Designing a minibinder against a rubrerythrin domain protein

The target is a rubrerythrin diiron-binding domain-containing protein from Clostridia.

Target sequence: MFRASEVFAFARAMEEKGRAFYQAMADGARDDKVRRLFERLALEEARHIRDFDELASTAAPYDPPESYPGEYEAYMQALVDSNIFPKDIQPEALAGQIGSDKEALNFAIQLEKEALLFFSGLKNLVSLTETSLIDELLRQERRHLCELHSALEEVQP

Starting binder sequence: GKSREERRRERLARRLRREIRRLIRAAENGEYDIDSIKEALEDIPDDALAPIFAEVIEELRDDLKGLSLVVRVLVGAALFALVFASFAARRR

Computed backbone of the complex, before any changes:
Amino acid sequence: MFRASEVFAFARAMEEKGRAFYQAMADGARDDKVRRLFERLALEEARHIRDFDELASTAAPYDPPESYPGEYEAYMQALVDSNIFPKDIQPEALAGQIGSDKEALNFAIQLEKEALLFFSGLKNLVSLTETSLIDELLRQERRHLCELHSALEEVQP
Amino acid sequence: GKSREERRRERLARRLRREIRRLIRAAENGEYDIDSIKEALEDIPDDALAPIFAEVIEELRDDLKGLSLVVRVLVGAALFALVFASFAARRR
């Protein structure tokens, strides 16, 4: 069954993957400006996690309709079985796989675009009261994208 | 034989599988574009989206398990966001 609390759990999982990614990139960064940028982005993602935890604890009951029985379970089973939805990210292992600040920034830019897509969709599943939080998150993710692009332009090829 | 509907479902699954493989290869090279996967998902009827996605992901299980951690995180985040946005858009 797909419920409002599960919508916020999905949002939290997305933010946790972003936080873990930014922490790993900060740990592996060679340029101090790049490291500080990723450290700040990780902290901002951590705040979003707390925001979604609060929403999950206070949200009114809301069950977005399934197109057919078991639709949500089918999505989750496919993701779990594939290990495509990583639950336990090891920041050191992630940092060891990225060879440059340029690669880290390019991956971060793509994650911010994906976050924008996710949060735009999330607005369809939340109440009007909760939409203002999602709009603020969208504004922040667009700012992150701009900051990452600026940092990318400063980094050596 | 196969019905017309079964053939259509198979075409949609093949298209989605092809686009996910392109995403994987592009992600391994550090460059990728999710627009074609987004379009492939949009063509799938509401009642077929989750079953087709589940089928395709199951078929690609070994491909997905072989990804490096960085590529898996990026591909996983992309697919999660795309499928979620498609699911959410259909709820309006």

All structures here are computed, and the effects on binding are estimates that no experiment has tested.

Does L69S/F84M hurt the starting design's binding? Yes, it is predicted to. Originally, the binder's L69 rests against target A93 and L94, and its F84 lies among target F118, G121, L122 and L125. The variant cannot be placed reliably on the target, so lost hydrophobic packing is only a plausible explanation. The starting design remains the parent sequence.

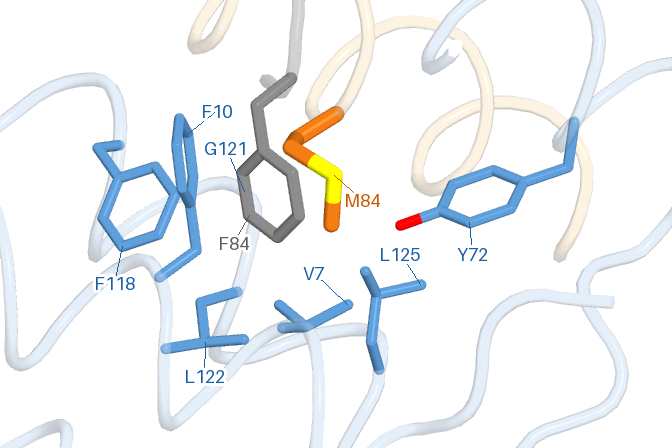
F84M near target F118, G121, L122 and L125, with the old side chain gray, the new one orange and target residues blue. These views use one predicted model apiece and draw its polar contacts as dashes; the text follows the consensus of the predictions, so the two can differ.

Should A27I/V83M be considered a downgrade from the parent sequence? No, it is a predicted upgrade. In binder helix 4, M83 keeps valine's contact with target Y75 and also reaches target L79, while I27 grazes target Q110. The hydrogen bond to target E114 shifts from binder Y32 to the backbone of binder A78. Longer nonpolar side chains may fill the interface better, though neither can be credited alone. Both are carried forward.

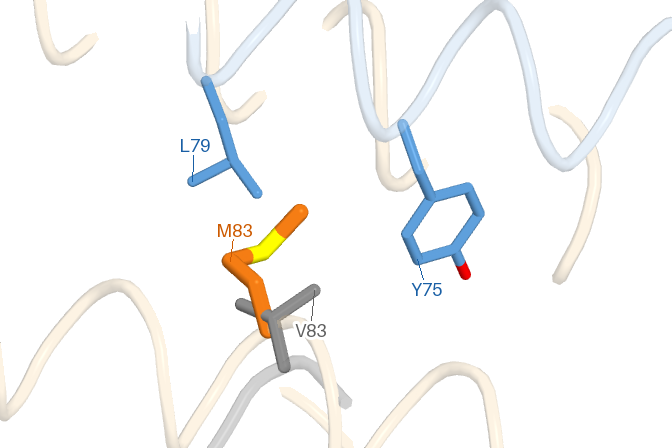
V83M beside target Y75 and L79.

Imagine a binder that differs from the parent sequence only by Y32M/D46V. How would its affinity compare? It is expected to be lower. M32, in a binder loop, still meets target Q110 and E114 but loses tyrosine's contact with target K113. V46 removes a negative charge near target E71, yet gives up a hydrogen bond to target S67. The lost contacts may outweigh the relieved repulsion, and the pair is dropped.

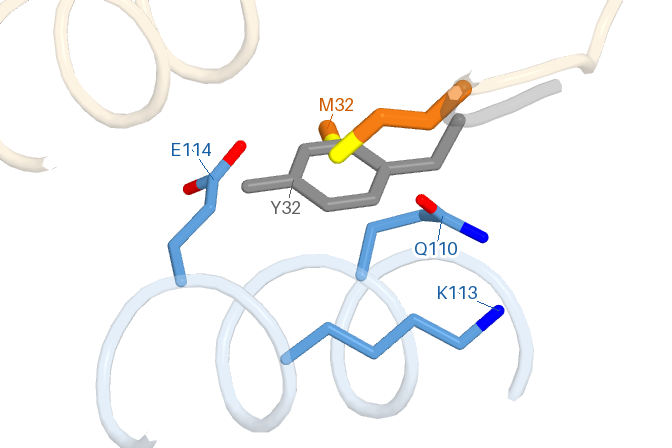
Y32M beside target Q110, K113 and E114.

Is the effect of G30N/A77R on affinity positive, negative, or null? Positive, by prediction. Where the binder's small A77 touched target F85, R77 lies against target L111 and forms a salt bridge with target E114. Arginine plausibly suits this spot because its long stem can pack while its tip pairs with the acid. N30 may contribute too, trading glycine's faint contact with target Q110 for packing against target N106. Both join the parent sequence.

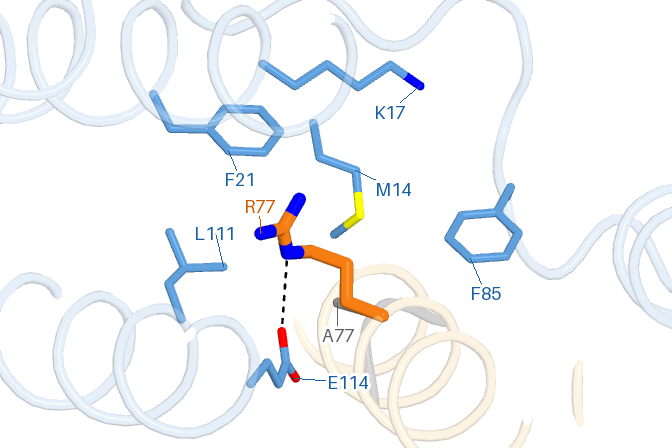
A77R among target M14, F85, L111 and E114.

Does L79Q/R91N hurt binding? Yes, the predicted loss is large. In the parent sequence, L79 covers target I84, while R91 forms a hydrogen bond to the backbone of target P65 and a salt bridge with target E71. The variant yields no trustworthy complex, but glutamine is a poorer hydrophobic partner, and the short, neutral asparagine cannot make a salt bridge. Neither is kept.

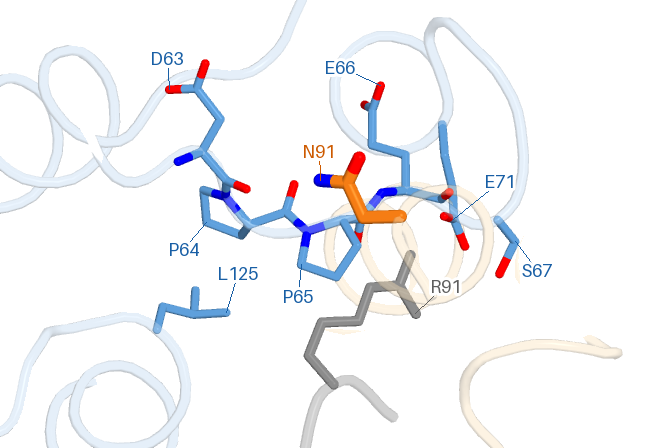
R91N near target P65, E71 and L125, with the variant laid onto the earlier design's pose.

Would I57S/L74S count as a downgrade? No, it is essentially a lateral move in predicted binding. Binder L74 sat against target F107 and Q110, which serine only skims. At binder position 57, serine exchanges contact with target S82 for contact with target I84 and a backbone hydrogen bond to target N83. Gains and losses may cancel, or both may be small. The parent sequence stands.

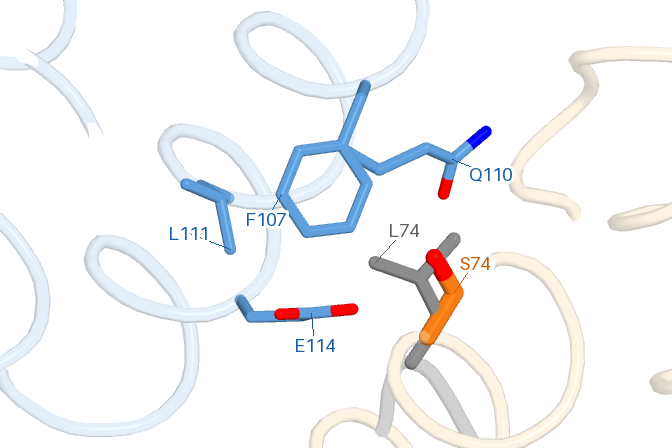
L74S beside target F107, Q110, L111 and E114.

Suppose the only difference from the parent sequence is L74D/R92M. How would affinity compare? It is predicted to be far lower. The binder's M92 touches target N124 as arginine did. Its D74 still meets target F107 and Q110, but brings a negative charge close to target E114. Since the variant with neutral serine here was tolerated, repulsion and the cost of burying a charge are reasonable suspects. The pair is discarded.

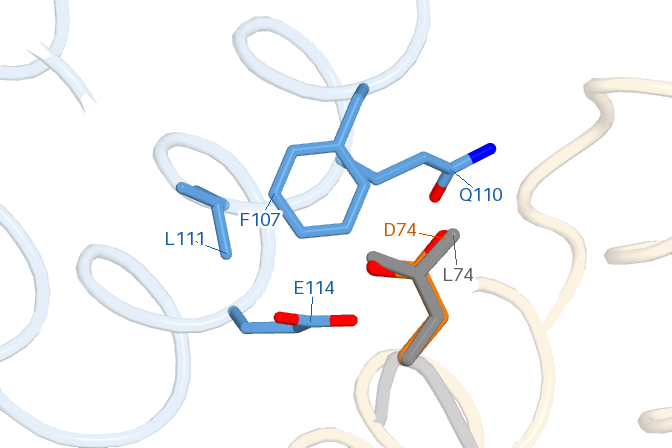
L74D beside target F107, Q110, L111 and E114.

Is the effect of I57V/R91Q positive, negative, or null? The computed effect on affinity is negative. Binder V57 preserves the contact with target S82. Binder Q91 keeps the hydrogen bond to the backbone of target P65 but loses the salt bridge with target E71, which pairs with binder R90 instead. This suggests a preference for arginine's reach and charge at position 91, although the replacement is not tested alone. The parent sequence is unchanged.

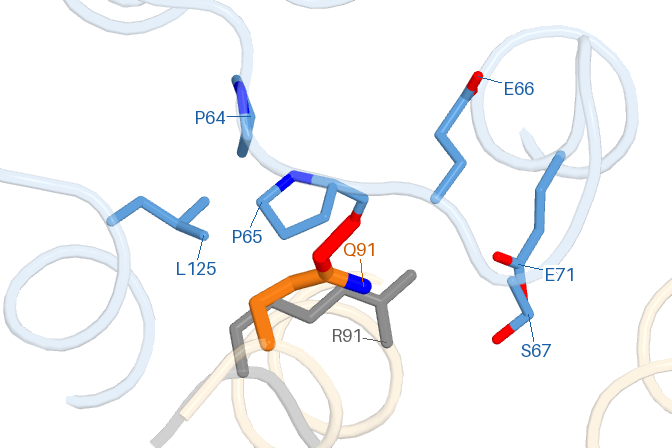
R91Q near target P65, E71 and L125.

Does V70P/A85V hurt binding? No, it is predicted to help. Both binder positions keep their partners: target L94, Q97 and F107 for P70, and target L117 for V85. Elsewhere, binder L74 reaches target L111, binder F84 reaches target V7, and binder R90 pairs with target E71, while some other contacts lapse. Proline may suit the early part of helix 4, and valine may fit more snugly, but the contacts do not settle the cause. Both enter the parent sequence.

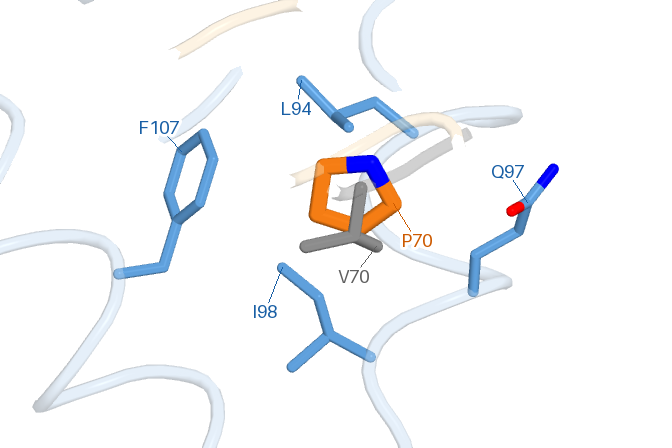
V70P among target L94, Q97, I98 and F107.

Should V75L/A81W be considered a downgrade? Yes, predicted binding weakens. Binder L75 retains contact with target I84. Binder A81 touched only target L117, whereas tryptophan also reaches target F10, A11, M14, E114 and F118. Meanwhile, binder F80 loses target F118, so the bulky new ring may be displacing a well-seated neighbor. More contact need not mean a better fit, and the pair is left behind.

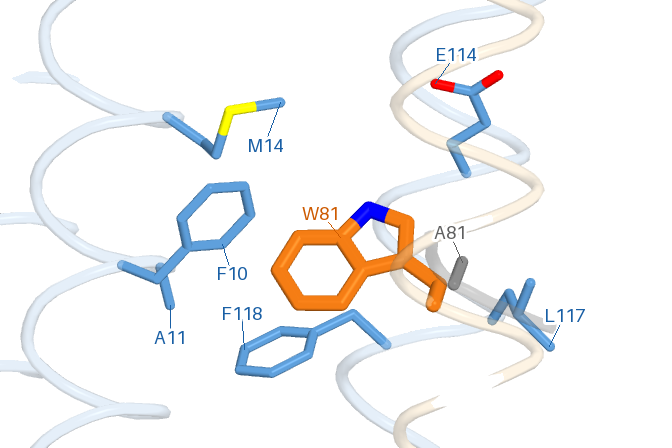
A81W among target F10, A11, M14, E114, L117 and F118.

Picture the parent sequence with only I34V/F87I added. How would its affinity compare? It is expected to be roughly unchanged. The shorter V34 in the binder's loop loses touch with target L117. Binder I87 keeps phenylalanine's contact with target Y72 and swaps target E66 for P65. Neither the loop contact nor the aromatic ring appears essential, but without a gain the parent sequence stays.

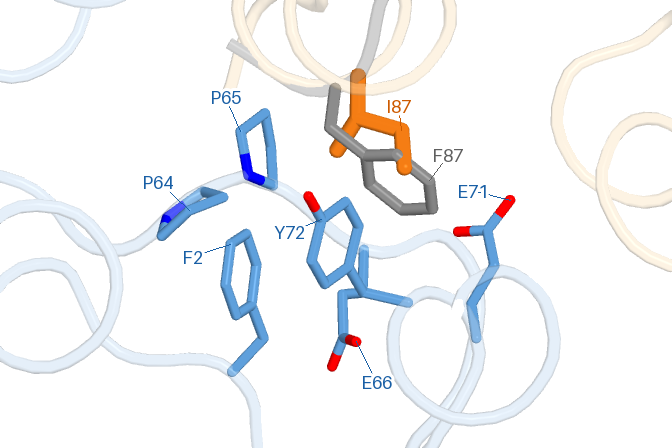
F87I near target P65, E66 and Y72.

Is the effect of S86D/F87I on affinity positive, negative, or null? Strongly negative, in the prediction. Binder S86 had no lasting target contact, binder F87 lay against target E66 and Y72, and the variant's placement is too uncertain to interpret. Because F87I was tolerated alongside I34V, suspicion falls on the new charge at position 86, or on the combination. Neither replacement is retained.

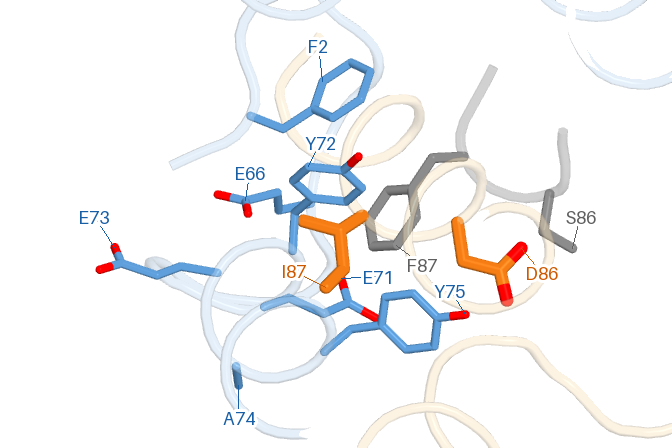
S86D/F87I near target E66, E71, Y72 and Y75, with the variant laid onto the earlier design's pose.

Does F84I/S86D hurt binding? Yes, modeled binding is weaker. The binder's F84 ring spanned target V7, F118, G121, L122 and L125, of which isoleucine reaches only F118. Binder D86 just brushes target Y75, and binder R90 loses its salt bridge with target E71. An underfilled hydrophobic pocket and the added charge could each contribute. The parent sequence is kept.

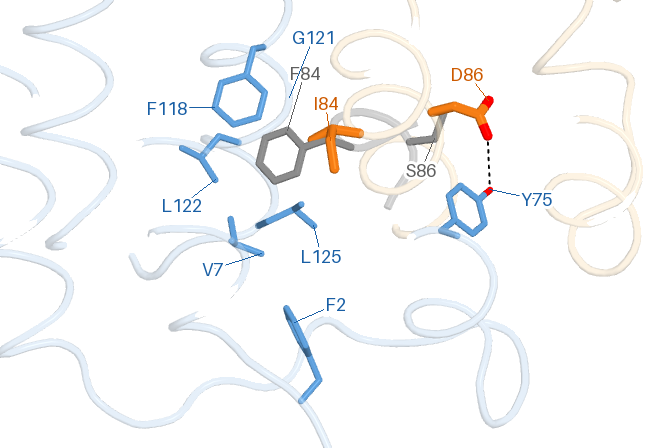
F84I/S86D near target V7, Y75, F118, L122 and L125.

Is P70T/L74Y a downgrade from the parent sequence? Yes, a large one in predicted binding. Binder P70 sat against target L94, Q97 and F107, and binder L74 against target F107, Q110 and L111. No dependable arrangement emerges for the variant. Tyrosine may be too bulky here, though its effect cannot be separated from the loss of proline. Both replacements are dropped.

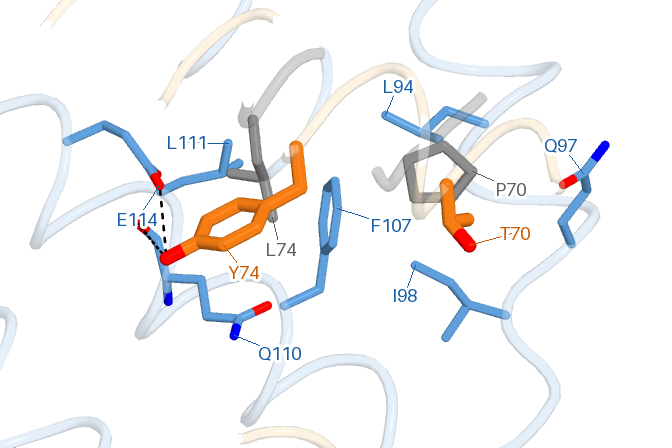
P70T/L74Y near target L94, Q97, F107, Q110 and L111.

Imagine changing the parent sequence only by L74F/A88F. How would affinity compare? It is computed to be much lower. Binder F74 meets the same target residues as leucine. Binder A88 nestled against target G121 and L125, whereas F88 contacts target Y62, P65, N124 and L125. Contacts shift elsewhere too, and binder I27 loses its backbone hydrogen bond to target Q110. Either ring might unseat helix 4, and neither is carried forward.

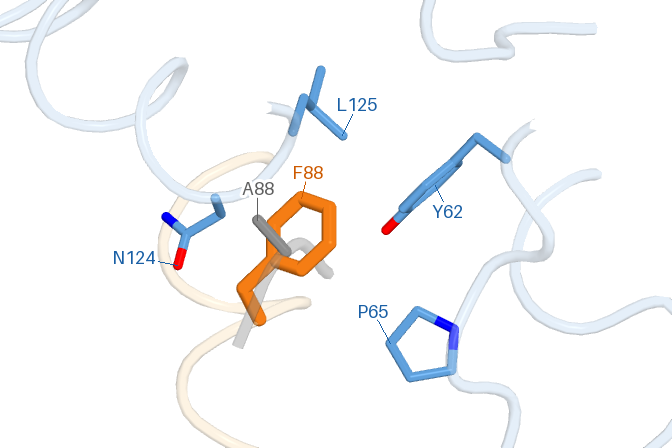
A88F near target Y62, P65, N124 and L125, with the old binder laid onto the new pose.

The best design overall carries A27I/G30N/V70P/A77R/V83M/A85V. Its interface is modeled with confidence, and it is predicted to bind far better than the starting design.

Final binder sequence: GKSREERRRERLARRLRREIRRLIRAIENNEYDIDSIKEALEDIPDDALAPIFAEVIEELRDDLKGLSLPVRVLVGRALFALMFVSFAARRR

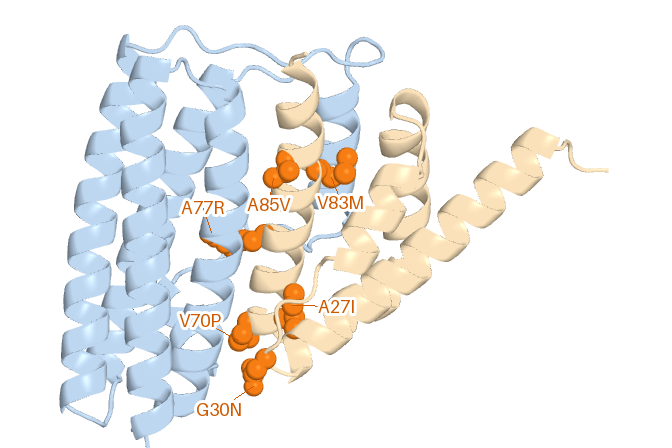
The whole final complex, with the target pale blue, the binder pale orange and side chains that differ from the start as orange spheres.

Against this target, the predictions favor a largely hydrophobic face on binder helix 4. At its center, F80 meets target F10, M76, L79, F85 and F118, and F84 fills the site around target F118 and L122. Around them, the favored binder has proline at 70, leucine at 74, methionine at 83, valine at 85 and small alanines at 81 and 88. Its R77 and R90 pair with target E114 and E71 respectively, while its I27, N30 and Y32 line the target's stretch from N106 to E114.

Since the replacements come in pairs, each preference is an inference. The predictions favor keeping the binder's F84 and R91, and avoiding aspartate at binder positions 74 and 86 and large aromatic rings at 74, 81 and 88.